A nanobody against a Lichenihabitans response regulator

The target was a response regulator from Lichenihabitans, possibly a single domain of the full protein. The site was a mostly helical surface with adjoining loops, where exposed hydrophobic side chains lay beside a run of glutamates. None of the nanobodies described here was made or assayed, so every structure and every effect on binding is a prediction.

Target sequence: MDVRPTILVVDDEILLAEVACDIIDSAGMKAVFRRSIADALSYMAEHADNTVALFTDINLTSPMSGIELAVYVAEEWPHVAICVTSGISLDRPTRIPDKASFLTKPWRHEDILVFAETACGQPKAAG

Starting nanobody: QVQLQESGGGLVQPGGSLRLSCSASGSSIGILIAGWYRQALGKQRELVANITRGGTADYIDSVKGRFTISRDNAKNMVYLQMNSLKPEDTAVYFCNAFILPKSEGKKVEEYWGQGTQVTVSS

Predicted structure:
């Protein structure tokens, strides 16, 4: 079993999710990709103890958005760092958890690395 | 098979109140996230409110202070109390839930109800 800390990536756009996953893997963490809220919740129900972060797009294929996923994860698993991302380039949504960070697409390689390293190694560093 | 069923819709005057109910039937014990959505004629379905298993609720700005989402986990019920109703609240209201079945499959699925009409009119 891969014992690296896991970052769960939730996005319905496969190519962007693969870029994010490659960046996470290059930082020495395990990336797990899911395309829907239901699949993300199924993963967390089984694997939350080794999951250190959620990286989720707002706009998914369900009418329920990644914001609702982020709120649920923040409540159920307080150890999980959260980043919410959006391609619509709006300001930080008021409904995401206070502890969550927000990234507009396109993100830079460094933005994902900082999030991943903060979630895994040093919770007190930058959020 | 899990099914969601809404009730409590109807016709009401502006300023009035309605309470919507959503019943989850079947072999389910794990409503993880539930919500109410609405769709007005000619518009896209929009979030109204959601509630987590622990009771954390969130609302769109246009209903804050007027609507309250709640749940009864023992009865597998989700409620939307709608007060101070306005004509712009007229819509079909849908219950939505992400549910983990009792079986050990650990597979969460998304369910929708059929919708209940709320009409706010003089």
């Amino acid at each position: 079993m891969d014992v690296r800390p896991t970052i769960l990536v939730v996005d319905d756009e496969i190519l962007l999710a693969e870029v994010a996953c490659d960046i996470i893997d290059s930082a020495g963490m395990k990336a797990v990709f899911r395309r829907s809220i239901a699949d993300a919740l199924s993963y967390m129900a089984e694997h939350a103890d080794n999951t250190v972060a959620l990286f989720t797009d707002i706009n998914l294929t369900s009418p329920m958005s990644g914001i609702e996923l982020a709120v649920y994860v923040a409540e159920e698993w307080p150890h999980v760092a959260i980043c919410v991302t959006s391609g619509i380039s709006l300001d930080r949504p008021t409904r995401i958890p206070d502890k969550a960070s927000f990234l507009t697409k396109p993100w830079r390689h460094e933005d994902i690395l900082v999030f991943a390293e903060t979630a895994c190694g040093q919770p007190k560093a930058a959020g | 098979q899990v099914q969601l069923q809404e009730s409590g819709g109807g016709l009401v005057q502006p300023g009035g109140s309605l309470r919507l109910s959503c019943s989850a039937s079947g072999s389910s014990i794990g409503i993880l996230i539930a919500g109410w959505y609405r769709q007005a004629l000619g518009k896209q379905r929009e979030l109204v409110a959601n509630i987590t298993r622990g009771g954390t609720a969130d609302y769109i700005d246009s209903v804050k202070g007027r609507f309250t989402i709640s749940r009864d986990n023992a009865k597998n019920m989700v409620y939307l109390q709608m007060n101070s109703l306005k004509p712009e609240d007229t819509a079909v209201y849908f219950c939505n839930a992400f549910i983990l079945p009792k079986s050990e499959g650990k597979k969460v699925e998304e369910y929708w109800g059929q919708g209940t009409q709320v009409t706010v009119s003089s």

Residues are numbered sequentially along each chain, without an antibody numbering scheme. In the starting model, the binder's Leu32 and Ile33 in CDR1 and Phe98 and Val108 in CDR3 covered a patch formed by the target's Ile37, Ala38, Leu41, Met64 and Tyr72. CDR2 supplied polar partners for the target's Glu68, Glu75, Glu76 and Arg95, while framework residues Tyr37 and Trp112 rested against the target's Pro63. A script chose the mutations, and each candidate was built on and compared with the best design so far, the incumbent.

The first candidate, p.Glu109Asp in CDR3, left predicted binding unchanged. The glutamate only grazed the target's Ala38, and the shorter aspartate did the same, so there was apparently little to gain or lose. The starting design remained the incumbent.

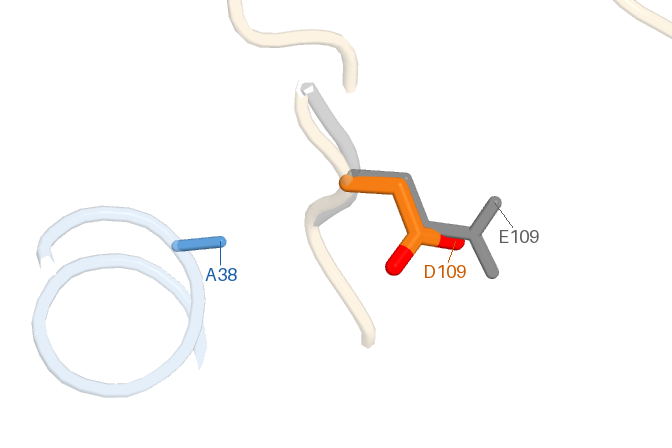
The p.Glu109Asp mutation beside target Ala38, with the old side chain in gray, the new one in orange and the target in blue. These views use one predicted model apiece and draw its polar contacts as dashes; only those that persist from model to model count as bonds in the text.

The CDR3 mutation p.Lys107Ile was predicted to be harmless, but offered no gain and was not kept. Lysine and isoleucine both made only glancing contact with the target's Ser42. A hydrophobic side chain generally pays off when it is buried, and this one seemed to find little to cover.

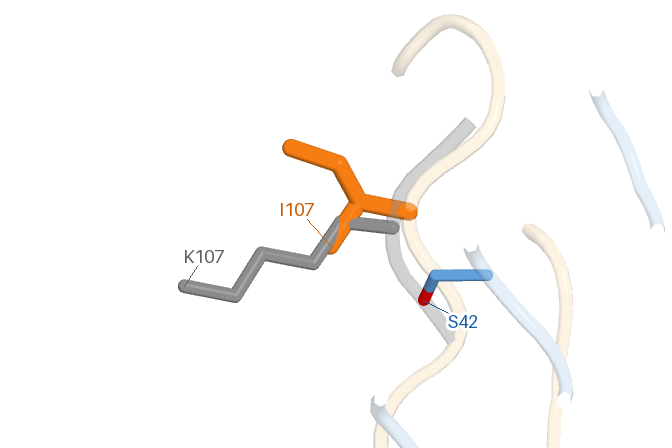
The p.Lys107Ile mutation with target Ser42.

With p.Asn96Gln, at the base of CDR3, predicted binding was about the same, and the incumbent stayed. Lengthening the amide side chain by a methylene left it just brushing the target's Met64, as before. Elsewhere, the binder's Asn50 lost its packing against target Glu68, at no evident cost.

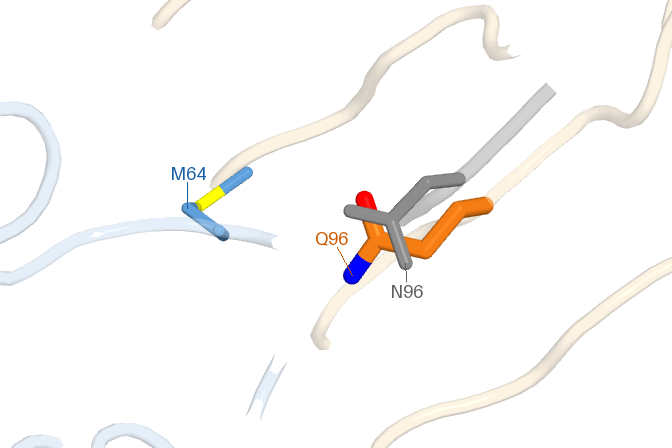
The p.Asn96Gln mutation with target Met64.

The next candidate combined p.Leu32Pro in CDR1 with p.Arg53Pro in CDR2, and the pair was predicted to be harmless. Pro32 lay against the target's Leu41 and Tyr72, as the leucine had. Pro53 gave up the arginine's salt bridge to target Glu76 and leaned on Tyr72 instead. The binder's Thr56 also gained packing against target Val71, while its Tyr37 lost packing against target Met64. These gains and losses may have cancelled, and neither proline was carried forward.

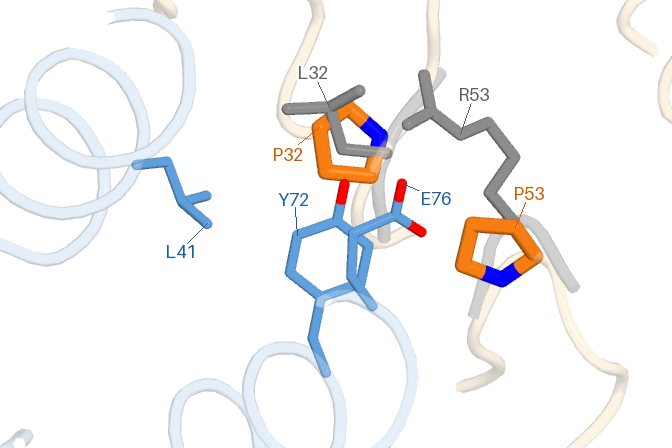
The p.Leu32Pro and p.Arg53Pro mutations with target Leu41, Tyr72 and Glu76.

In CDR2, p.Thr52Lys was predicted to be very harmful and was rejected. The threonine had sat against the target's Tyr72 and Glu75 and hydrogen-bonded to the latter. With lysine, the nanobody could not be placed reliably on the target, so there were no new contacts to interpret. A positive charge might look attractive beside a glutamate, but the long side chain probably did not fit where a small hydroxyl-bearing one had.

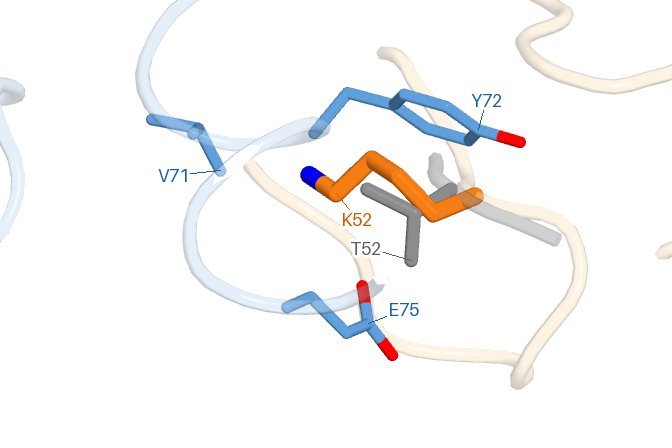
The p.Thr52Lys mutation with target Val71, Tyr72 and Glu75.

The mutation p.Pro101Leu in CDR3 was predicted to boost binding, and this candidate became the incumbent. Neither residue made a lasting contact with the target, so the contacts did not explain the gain. Removing proline's backbone constraint may have let the loop settle differently, though that is conjecture.

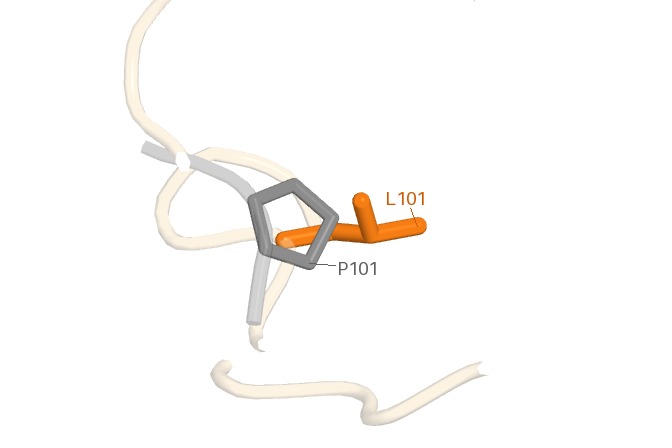
The p.Pro101Leu mutation, with no target residue near enough to be drawn.

On that background, p.Phe98Leu in CDR3 made no appreciable difference to predicted binding and was not retained. Leucine reached the same target residues as phenylalanine: Ile37, Ala38, Leu41 and Met64. This hydrophobic patch did not appear to require an aromatic ring.

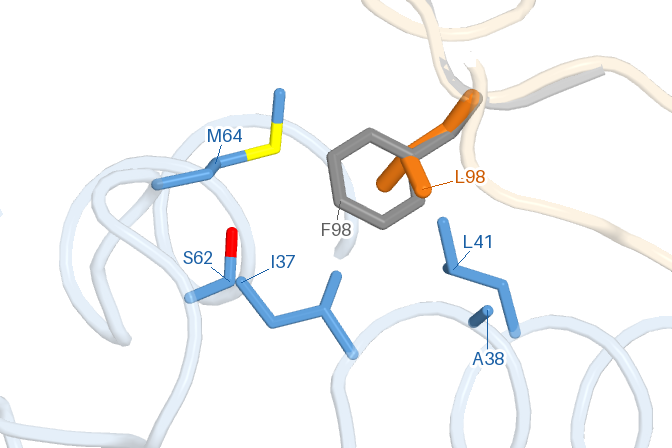
The p.Phe98Leu mutation with target Ile37, Ala38, Leu41, Ser62 and Met64.

When p.Asp58Glu in CDR2 was paired with p.Phe98Met in CDR3, predicted binding was stronger, and both entered the incumbent. Asp58 had lain against the target's Arg95 and formed a salt bridge with it, whereas Glu58 hardly reached it. Met98 kept the contacts with target Ile37, Ala38, Leu41 and Met64. A flexible methionine might follow that surface better than a rigid ring or a branched leucine, but neither mutation was tried alone, so the gain belonged to the pair.

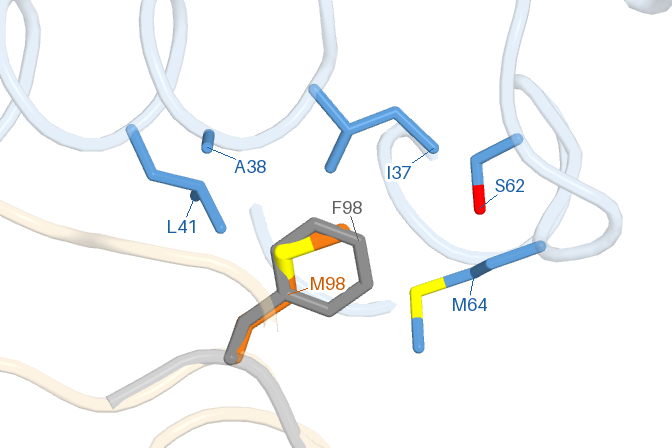
The p.Phe98Met mutation with target Ile37, Ala38, Leu41, Ser62 and Met64.

A candidate carrying p.Met98Phe and p.Lys106Asn, both in CDR3, was expected to reduce affinity and was dropped. The restored phenylalanine touched the same residues as the methionine. In the incumbent, Lys106 lay along the target's Ala45 and Glu46 and hydrogen-bonded to the Ala45 backbone, while the shorter asparagine only skimmed those residues and Ser42. The binder's Tyr37 gained a hydrogen bond to the backbone of target Met64, and its Asn50 lost packing against target Glu68. Losing the methionine, the lysine or both could have accounted for the decline.

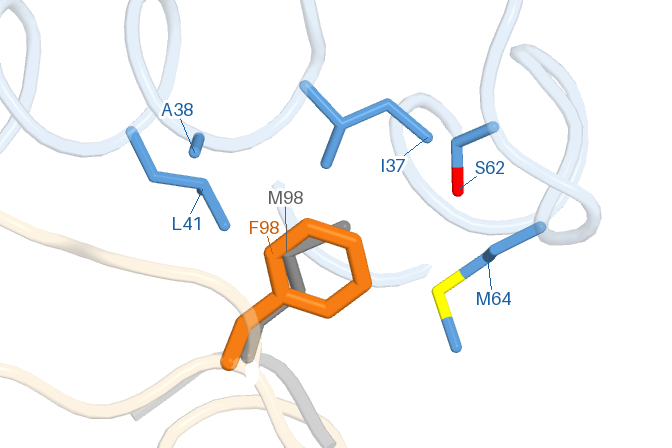
The p.Met98Phe mutation with target Ile37, Ala38, Leu41, Ser62 and Met64.

The CDR3 mutation p.Val108Ala was predicted to diminish binding, so valine stayed. Alanine preserved the main-chain hydrogen bond to the target's Ser42 and still met Ala38 and Leu41, but it no longer nestled against Ser42. The valine's extra bulk probably filled useful space along this helix. A salt bridge that formed between binder Glu58 and target Arg95 was not enough to compensate.

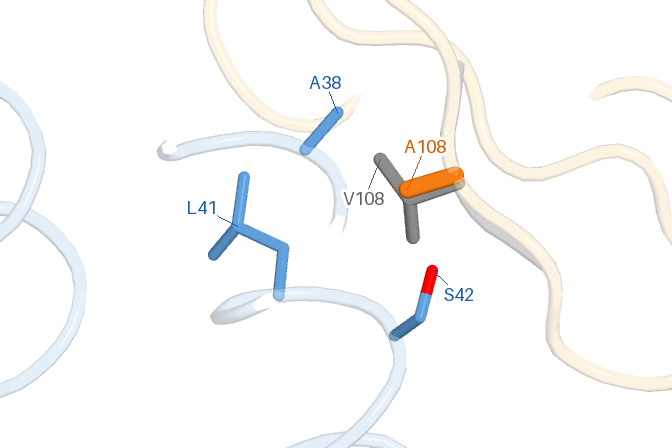
The p.Val108Ala mutation with target Ala38, Leu41 and Ser42.

With p.Glu109Leu in CDR3, predicted binding was unchanged, as was the incumbent. Leucine remained at the fringe of the target's Ala38, just as glutamate had, so exchanging a charge for a hydrocarbon added no real contact.

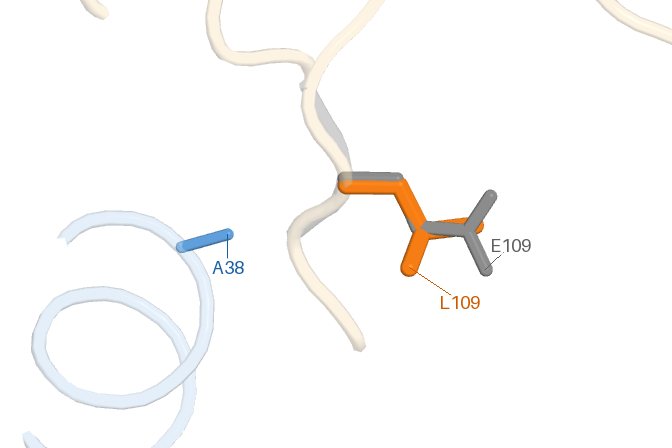
The p.Glu109Leu mutation with target Ala38.

In CDR1, p.Leu32Tyr gave weaker predicted binding and was discarded. Tyrosine kept the leucine's contacts with the target's Leu41 and Tyr72 and extended to Ala45. Meanwhile, binder Thr52 gained packing against target Glu75, and binder Asn50 lost it against target Glu68. The contacts alone did not explain the result. Since proline had been tolerated here, albeit alongside another mutation, the large, polar-tipped ring may have been an awkward fit.

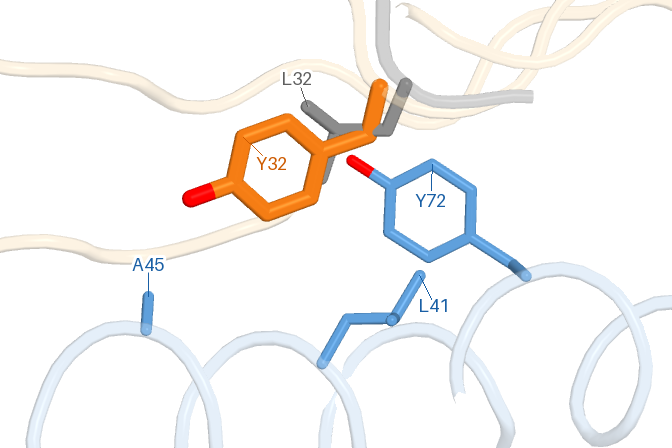
The p.Leu32Tyr mutation with target Leu41, Ala45 and Tyr72.

Together, p.Thr56Asp in CDR2 and p.Lys106Ala in CDR3 were predicted to be harmful, and neither was kept. Thr56 had hydrogen-bonded to the target's Glu75, and aspartate instead put a negative charge next to that carboxylate. Ala106 still touched target Ala45 and Glu46 but lacked the lysine's hydrogen bond to the Ala45 backbone. Repulsion and lost hydrogen bonds were plausible causes, though their shares could not be separated. Added packing of binder Thr52 against Glu75 and a salt bridge from binder Glu58 to target Arg95 did not rescue the candidate.

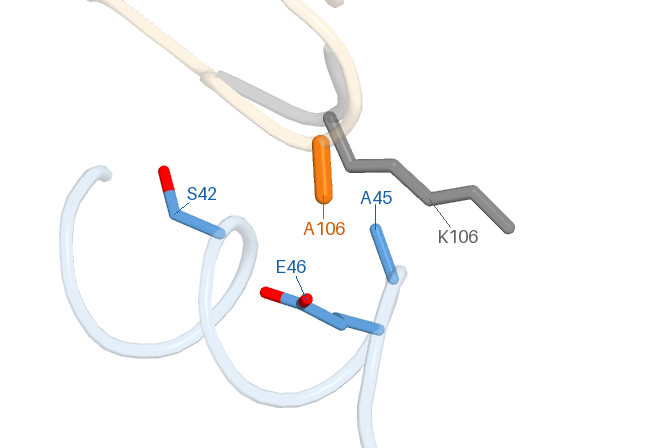
The p.Lys106Ala mutation with target Ser42, Ala45 and Glu46.

The CDR2 mutation p.Glu58Tyr was expected to enhance affinity, and it joined the incumbent. Where glutamate had made only marginal contact with the target's Arg95, tyrosine settled against it. An aromatic ring offers a broad surface to arginine's flat guanidinium group and aliphatic stem, which may have served better than a salt bridge that came and went between models.

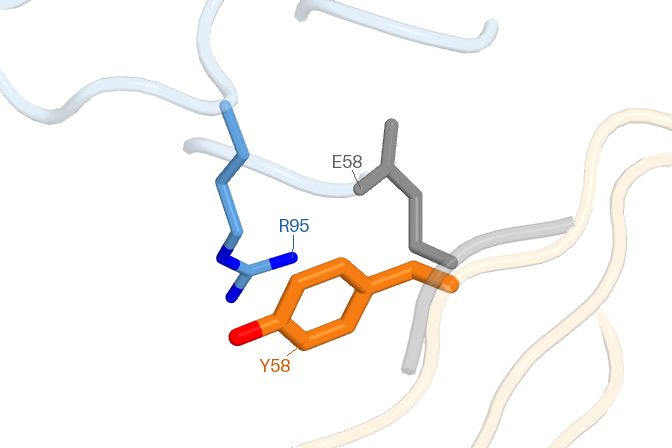
The p.Glu58Tyr mutation with target Arg95.

In CDR3, p.Glu109Arg left predicted binding essentially unchanged and was not adopted. Arginine, like glutamate, scarcely met the target's Ala38. Acidic, hydrophobic and basic residues had all behaved alike here, suggesting that this side chain contributed little to the interface.

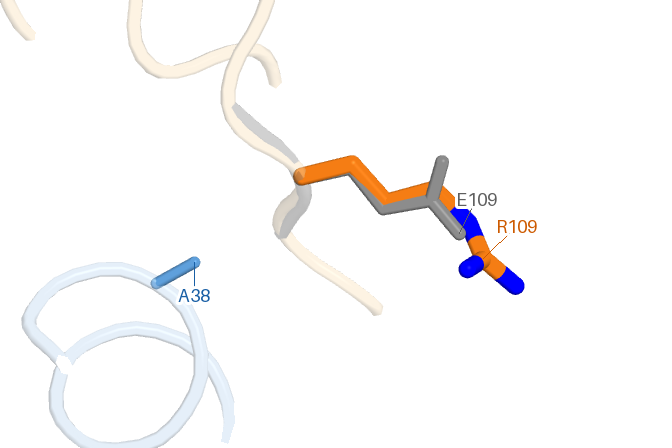
The p.Glu109Arg mutation with target Ala38.

The best design overall carried p.Asp58Tyr, p.Phe98Met and p.Pro101Leu relative to the start. Its predicted binding was much stronger than that of the starting nanobody, and its interface was modelled with confidence.

Final nanobody: QVQLQESGGGLVQPGGSLRLSCSASGSSIGILIAGWYRQALGKQRELVANITRGGTAYYIDSVKGRFTISRDNAKNMVYLQMNSLKPEDTAVYFCNAMILLKSEGKKVEEYWGQGTQVTVSS

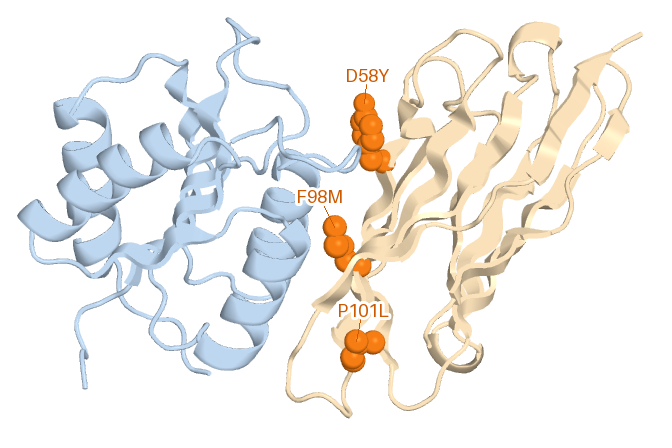
The whole final complex, with the target in pale blue, the binder in pale orange and the side chains that differ from the start as orange spheres.

Against this target, the predictions favored a hydrophobic center built from medium-sized side chains. The binder's Met98 covered target Ile37, Ala38, Leu41 and Met64, its Val108 fitted against Ala38, Leu41 and Ser42, and its Leu32 and Ile33 met Tyr72. Around that center, they favored small hydrogen-bonding residues, Thr52 and Thr56, facing target Glu75, and an aromatic Tyr58 against target Arg95. Leucine was preferred to proline at binder position 101 despite having no stable contact. Lys106, beside target Ala45, seemed worth keeping, although it, Thr56 and Met98 were judged only through paired mutations. The final model also retained hydrogen bonds from binder Asn50 to target Glu68 and from binder Glu110 to target Ser62, along with the framework aromatics on target Pro63, but those positions were never varied.

The predictions argued against lysine at binder position 52 above all, and also against tyrosine at 32, alanine at 108 and probably an acid at 56. Binder positions 96, 107 and 109 tolerated the substitutions tried but offered no predicted gain.